The binder covers a largely nonpolar patch on a DUF559 domain-containing protein from Mesorhizobium sp., where helices and strands meet and charged side chains line the rim. It is a 63-residue minibinder that lays its first helix across this patch, with its second strand alongside. All structures and effects here are computed by a prediction model, and no binding has been measured.

Target: MDLHIYPQHPVGKYRLDFAIPDKRIAIELDGHEYHKTKYQRTNDAKRDRWLYGQGWTVLRFTGTEIHQDLDRCLDEICTLVGVGRLNRPQK

Starting binder: RPPPDDREFEVEINGRTVRFSARSRREARRKALLLVRLRERQGGRLALVRFDADGNPRVRLLR

Computed backbone of the complex, before any changes:
Amino acid sequence: MDLHIYPQHPVGKYRLDFAIPDKRIAIELDGHEYHKTKYQRTNDAKRDRWLYGQGWTVLRFTGTEIHQDLDRCLDEICTLVGVGRLNRPQK
Amino acid sequence: RPPPDDREFEVEINGRTVRFSARSRREARRKALLLVRLRERQGGRLALVRFDADGNPRVRLLR
Repeated sequence: MDLHIYPQHPVGKYRLDFAIPDKRIAIELDGHEYHKTKYQRTNDAKRDRWLYGQGWTVLRFTGTEIHQDLDRCLDEICTLVGVGRLNRPQK
Repeated sequence: RPPPDDREFEVEINGRTVRFSARSRREARRKALLLVRLRERQGGRLALVRFDADGNPRVRLLR
């Protein structure tokens, strides 16, 4: 169980809140849950698409989801970590 | 371009200090909680961490 979770991991000009580089999974927490502007929404979308183009899978969670539905957030992350193993046929 | 995170926090998990940026103590607690719980799922056992009365890991502002 040696998947390392790195806080503040740099990729290009961005710094990921959390990263699992061995799986190219980025985990982003939305810190602007009260008053997210149109600019912030656009910038988050551009960031996520750029990361996708670099081979990263981005999971973005709101602060509300972390507070109220954490187990579901964790399930989504854990599913992505294991998708290649779970979905690959074994010989 | 996101606003800069210019505050640094730390949390102790299983005897190891983890440093990270957050814009507020509330955000820091949420980041710490996610990290703690994710590591518990990874390891299959509870993490040794201090919690506050609201059930969030205690974080310490460094700067």

Each trial is compared with the baseline, the best design so far. Mutated residues always belong to the binder, and the residues they touch belong to the target.

Trial 1 is V18K+L38M+R41L. Binder Val18 rests on target Pro7, Leu38 sits against Ile5, Leu74 and Ile77, and Arg41 forms salt bridges with Asp71 and Asp75 while lying on Leu74 and Cys78. With these mutations introduced, binding is predicted to weaken. The pose shifts, Lys18 finds no lasting partner, Met38 trades Leu74 for Phe18, and Leu41 touches Cys78 and Arg85. Lost charge pairing is a plausible cause, though the three effects cannot be separated.

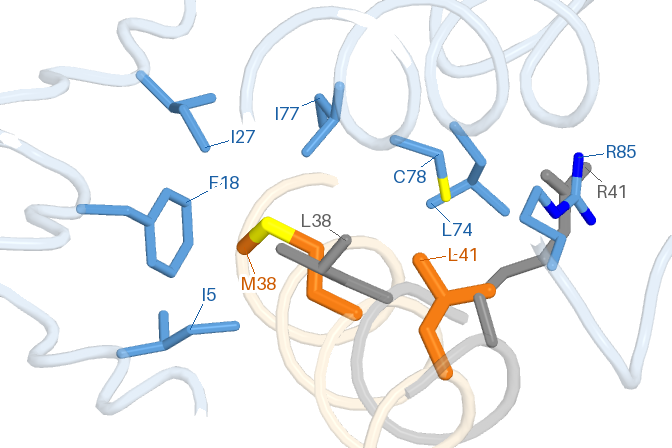
L38M and R41L near target Ile5, Phe18, Leu74 and Cys78, with old side chains gray, new ones orange and target residues blue. Dashes in these pictures mark polar contacts in a single prediction; some don't hold up in repeat predictions, and the text doesn't count them.

Trial 2 is R30P. Arg30, in the binder's helix, pairs with target Glu33, hydrogen bonds to the Gly63 backbone and leans on Ile66. Per the model, the mutation probably lowers affinity sharply. Pro30 only grazes Leu29 and Ile66. Proline cannot replace arginine's polar contacts, and with no backbone NH it likely strains the helix too.

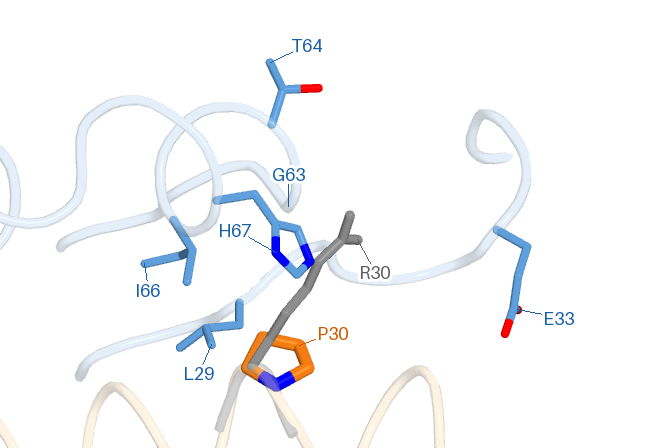
R30P with target Leu29, Glu33, Gly63 and Ile66.

Trial 3 is F20S+S21G+L38W. On the binder's strand, Phe20 lies against target Gln8 and Ser21 brushes it, while Leu38 occupies the nonpolar patch. The model says this set greatly weakens the interface. Ser20 makes a backbone hydrogen bond to Gln8, and Trp38 adds Leu3, Ile20 and Cys78 to its contacts, while binder Arg41 loses Cys78. Tryptophan may crowd the site, or the smaller residues may loosen the strand.

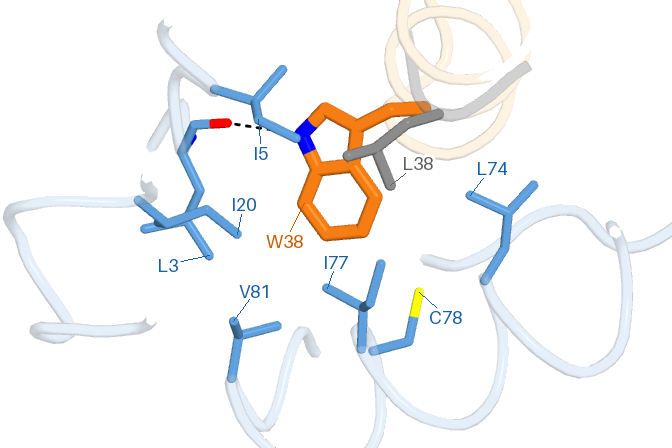
L38W among target Leu3, Ile5, Ile20, Leu74, Ile77 and Cys78.

Trial 4 is R19K+K31R. Binder Arg19 hardly reaches target Pro7, whereas Lys31 pairs with Asp17 and lies across Phe18 and Leu29. With both in place, predicted binding is weaker than for the baseline. Arg31 keeps those contacts and adds a hydrogen bond to the Leu29 backbone, and Lys19 skims Gln8. The contacts do not explain the loss.

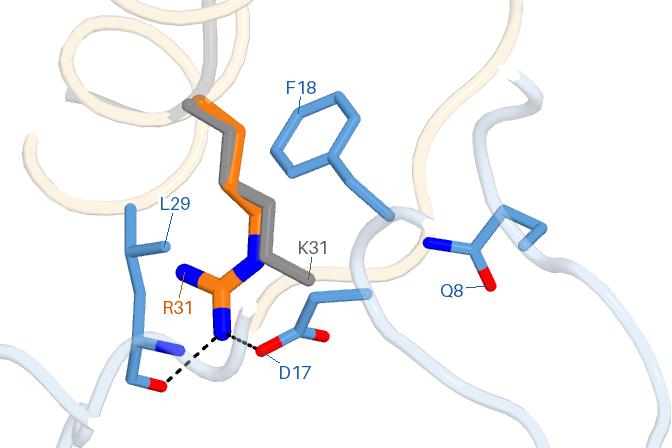
K31R with target Gln8, Asp17, Phe18 and Leu29.

Trial 5 is L33P+R39K, both in the binder's helix. Leu33 covers target Leu70, and Arg39 just reaches Ile5. The pair seems, by prediction, very unfavorable to binding. The model cannot place the binder with confidence, so there are no new contacts to read. A mid-helix proline is the likelier cause, although it is not tested alone.

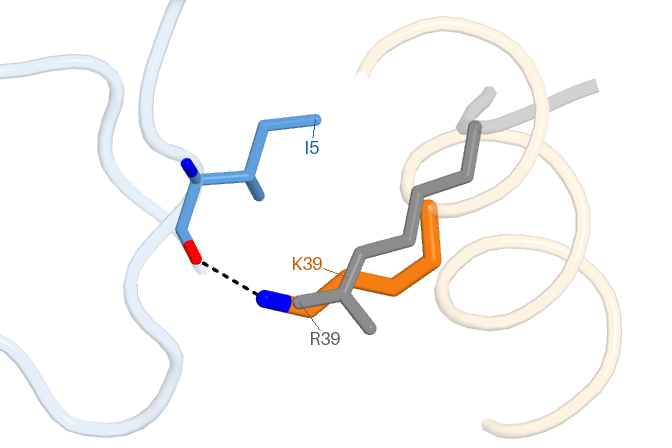
R39K beside target Ile5.

Trial 6 is R23Q+L34I. Arg23, in a binder loop, lies against target His32 and hydrogen bonds to it, and Leu34 nestles among Phe18, Leu29 and Ile66. In the prediction, this set falls far below the baseline. Again no reliable pose emerges. Isoleucine branches close to the backbone and may fit this helical site poorly, but Gln23 could contribute.

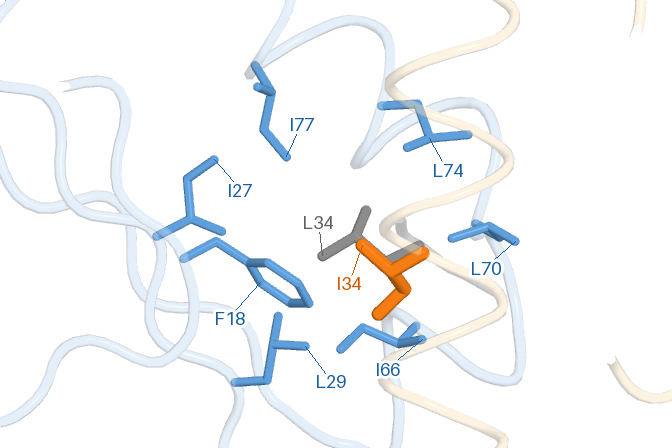
L34I with target Phe18, Leu29, Ile66 and Leu70.

Trial 7 is R23S+E27H. Binder Arg23 contacts target His32, and Glu27, in the helix, scarcely touches Gly31. With these mutations introduced, binding is expected to improve. Ser23 stays only lightly in touch with Gly31 and His32, but His27 hydrogen bonds to the Leu29 backbone and settles against Leu29, Asp30 and Gly31. Histidine may suit this spot because it offers a donor and removes a negative charge near Asp30, though the credit is shared. Both mutations enter the baseline.

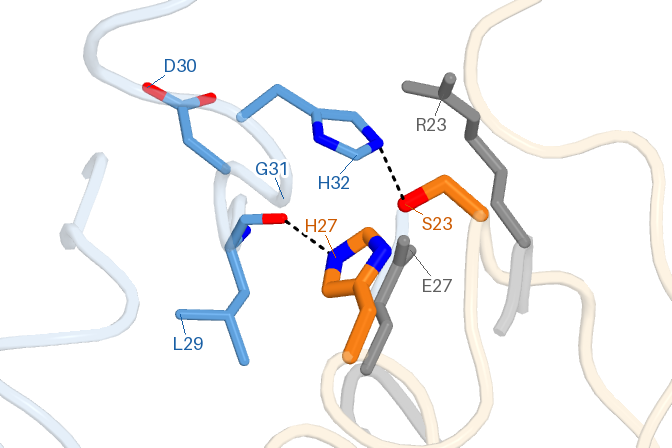
E27H and R23S along target Leu29, Asp30, Gly31 and His32.

Trial 8 is Q42L. Gln42, toward the end of the binder's helix, rests on target Leu3. Per the model, the mutation probably boosts affinity. Leu42 keeps that contact, and binder Arg39 now leans on Ile5. A nonpolar side chain likely matches this greasy edge better than an amide does. Q42L is carried forward.

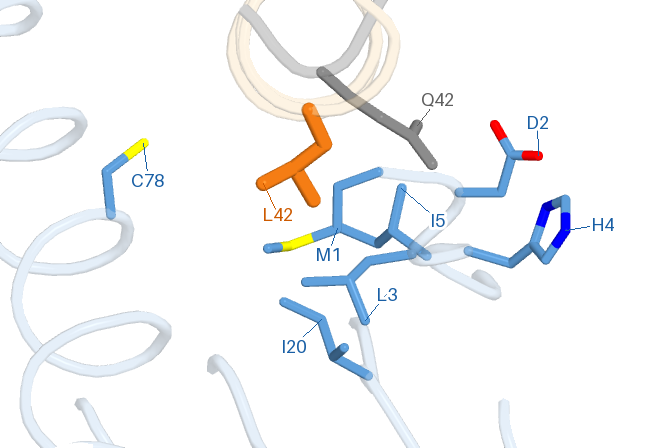
Q42L near target Leu3, Ile5 and Ile20.

Trial 9 is H27A+R41S. Binder His27 holds the target's Leu29 backbone, and Arg41 pairs with Asp71 and Asp75. The model says the set weakens the interface. Ala27 has no lasting contact, and Ser41 instead hydrogen bonds to Arg85 and, through its backbone, to Leu86. These bonds apparently do not make up for what the longer side chains supplied.

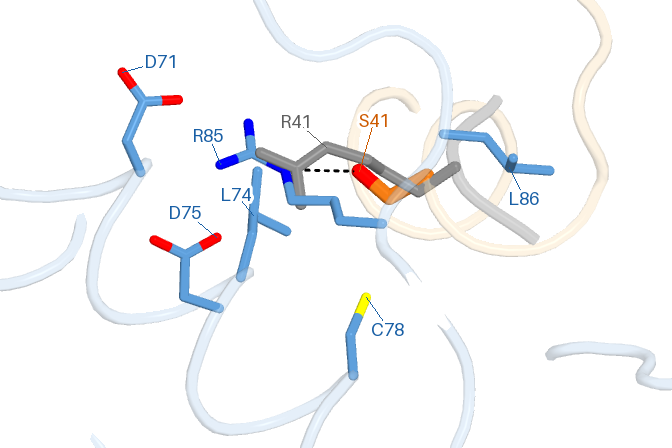
R41S with target Asp71, Asp75, Arg85 and Leu86.

Trial 10 is E12V+S21A. Glu12, on the binder's first strand, has no steady partner, and Ser21 brushes target Gln8. With both in place, predicted binding is about the same as for the baseline. Val12 stays clear of the target and Ala21 still skims Gln8, so the interface has little to lose or gain. Neither is kept.

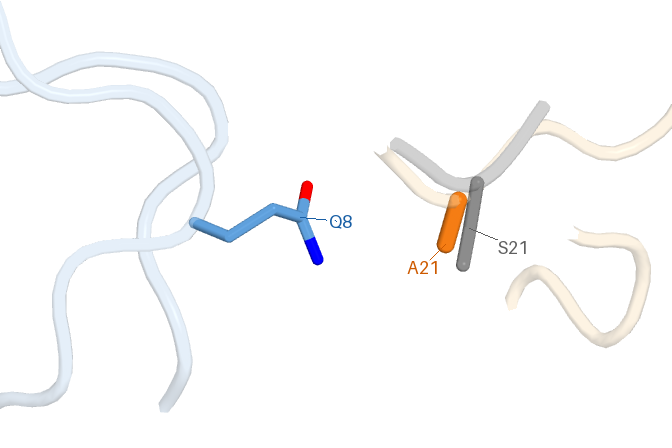
S21A next to target Gln8.

Trial 11 is F20M+S23N+H27N. Binder Phe20 lies on target Gln8, Ser23 grazes Gly31 and His32, and His27 sits on the stretch from Leu29 to Gly31. The set appears highly unfavorable to predicted binding. Asn23 gains hydrogen bonds to the Gly31 backbone and His32, but Met20 and Asn27 make only glancing contact. Losing the two rings may outweigh the new bonds.

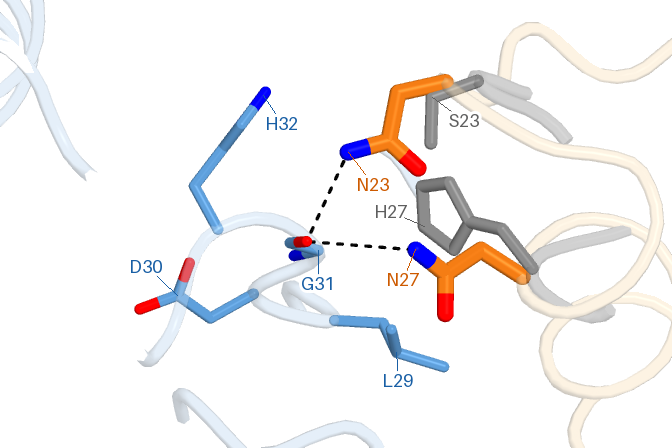
H27N and S23N along target Leu29, Asp30, Gly31 and His32.

Trial 12 is L38N. Binder Leu38 is surrounded by target Ile5, Leu74 and Ile77. The mutant is computed to underperform the baseline by a wide margin. Asn38 touches the same residues, which points to chemistry as the problem. An amide buried among hydrocarbon side chains gives up its bonds to water and probably finds no replacement.

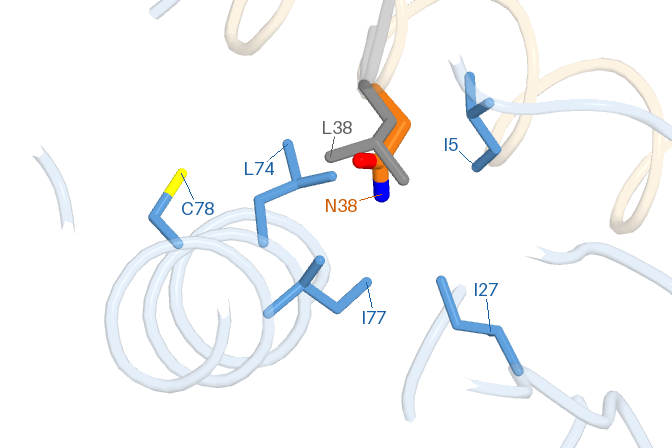
L38N among target Ile5, Leu74 and Ile77.

Trial 13 is L34I+R39H. Binder Leu34 contacts target Phe18 and Ile66, and Arg39 now lies on Ile5 and hydrogen bonds to its backbone. With these mutations introduced, binding is predicted to weaken. Ile34 contacts Leu29 and Leu70 instead, His39 hardly reaches Ile5, and binder Phe20 and Arg30 lose their Gln8 contact and Gly63 bond, respectively. The helix may sit differently, consistent with trial 6, but L34I is again not isolated.

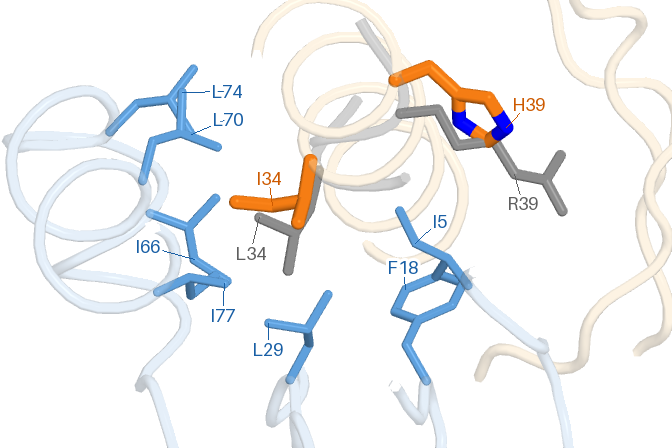
L34I and R39H with target Ile5, Phe18, Leu29, Ile66 and Leu70.

Trial 14 is H27E+R41Y. Binder His27 bonds to the target's Leu29 backbone, and Arg41 spans Leu74 and Cys78 while pairing with Asp71 and Asp75. Per the model, the pair probably lowers affinity. Glu27 retains only Gly31, and Tyr41 covers Leu74 and Cys78 without the salt bridges. Both positions give up polar interactions, and either loss could matter.

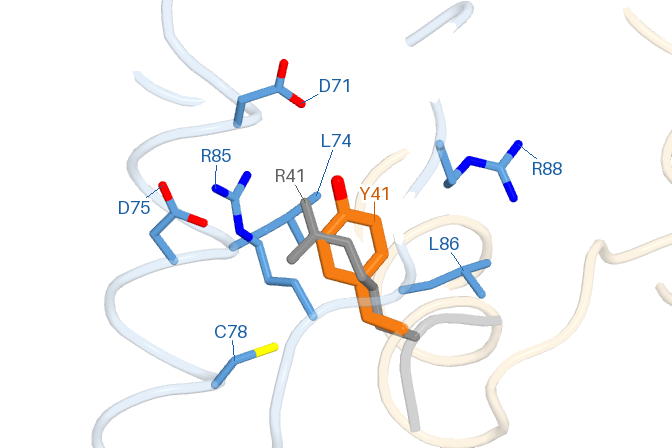
R41Y with target Asp71, Leu74, Asp75 and Cys78.

Trial 15 is R19Y. Arg19, on the binder's strand, makes only faint contact with target Gln8. The model says the mutation weakens the interface. Tyr19 is just as peripheral, and binder Phe20 even gains contact with Phe18. Nothing in these contacts accounts for the decline.

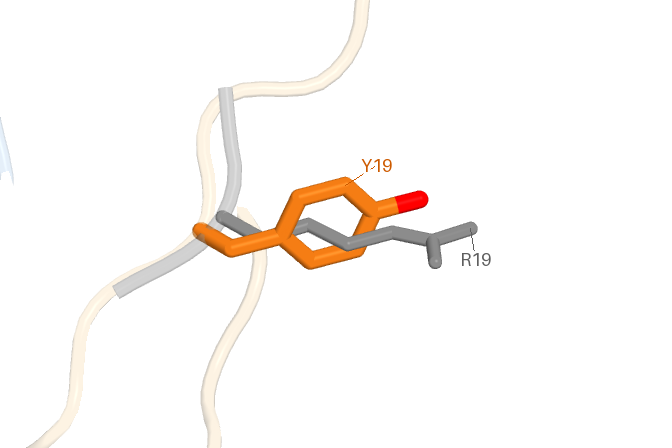
R19Y, with no target residue close enough to be drawn.

Trial 16 is S21A alone. Binder Ser21 lightly touches target Gln8. With it in place, computed binding is about level with the baseline. Ala21 hydrogen bonds to Gln8 through its backbone, which needs no particular side chain. The serine hydroxyl seems dispensable, in line with trial 10, and the baseline stays.

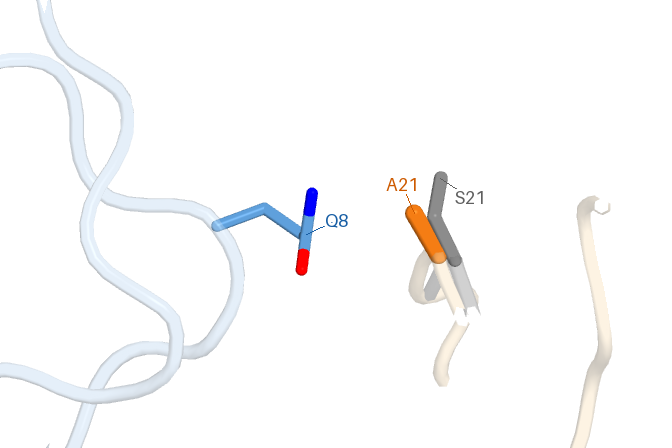
S21A beside target Gln8.

Trial 17 is R1N+T17P+G43A. These sit at the binder's N terminus, in its second strand and in its first helix, and none has a steady target contact. In the model, the set appears favorable to binding. Asn1 just brushes target Thr37, while Pro17 and Ala43 stay off the interface, so contacts explain little. Alanine favors a helix more than glycine does and proline restricts the backbone, so a steadier binder is one possibility. All three join the baseline.

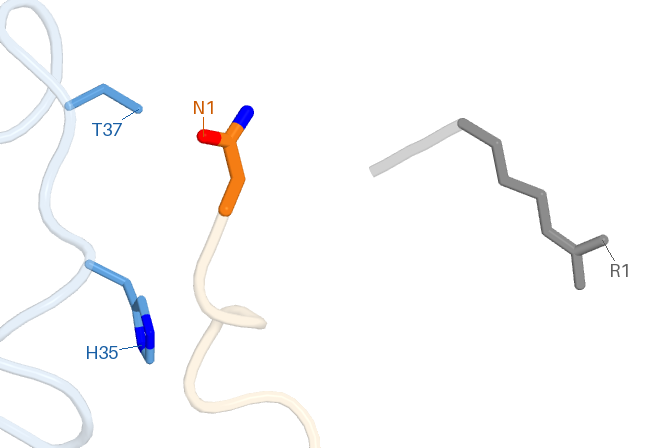
R1N near target His35 and Thr37, with the old binder laid onto the new pose.

Trial 18 is N1M+H27E+A43S. Binder Asn1 grazes target Thr37, His27 engages Leu29, Asp30 and Gly31, and Ala43 has no partner. This set is predicted to underperform the baseline. None of the new residues holds a lasting contact, and binder Pro2 and Val18 lose touch with target Gln40 and Pro7. Glutamate near Asp30 is again a suspect, though it comes with other changes.

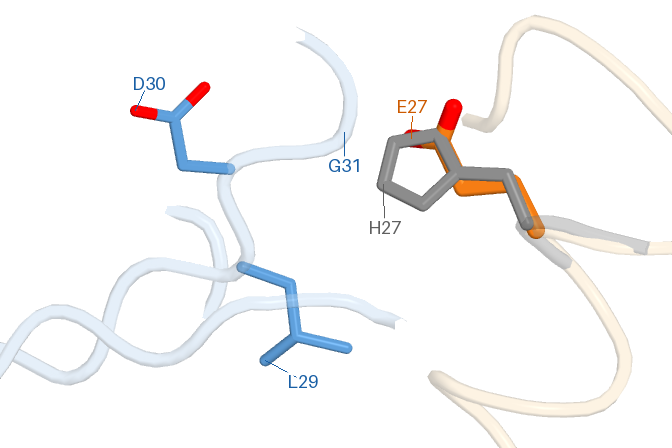
H27E with target Leu29, Asp30 and Gly31.

The best design is the one from trial 17, carrying R1N+T17P+R23S+E27H+Q42L+G43A. It is predicted to bind far better than the start, and its modelled interface is confident.

Final binder: NPPPDDREFEVEINGRPVRFSASSRRHARRKALLLVRLRERLAGRLALVRFDADGNPRVRLLR

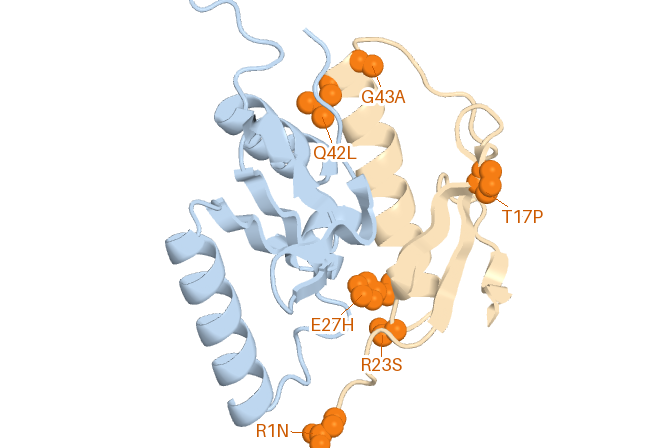
The whole final complex, with the target pale blue, the binder pale orange and side chains that differ from the start as orange spheres.

The predictions favor an unbroken helix that presents leucines to the target's nonpolar patch: binder Leu33 on Leu70, Leu34 on Phe18 and Ile66, Leu35 on Ile5 and Phe18, Leu38 on Ile5, Leu74 and Ile77, and Leu42 by Leu3 and Ile5. Single mutations support nonpolar side chains at 38 and 42 most directly.

Around that core, they favor long, positively charged side chains: binder Arg30 at the Gly63 backbone, Lys31 at Asp17, Arg39 at the Ile5 backbone, and Arg41 at Asp71 and Asp75. Histidine at 27 suits the target's Leu29 to Gly31 stretch, and every set that removes it fares worse, though it is never changed alone. On the binder's strand, Val18 and Phe20 cover target Pro7 and Gln8, Arg19 is preferred for unclear reasons, and position 21 accepts serine or alanine.

The predictions argue against proline within the helix and a polar residue at 38 and, more tentatively, against tryptophan at 38, isoleucine at 34 or giving up the charge at 41. Added hydrogen bonds are no guarantee of better predicted binding, particularly when they come at the cost of the core or the salt bridges around it.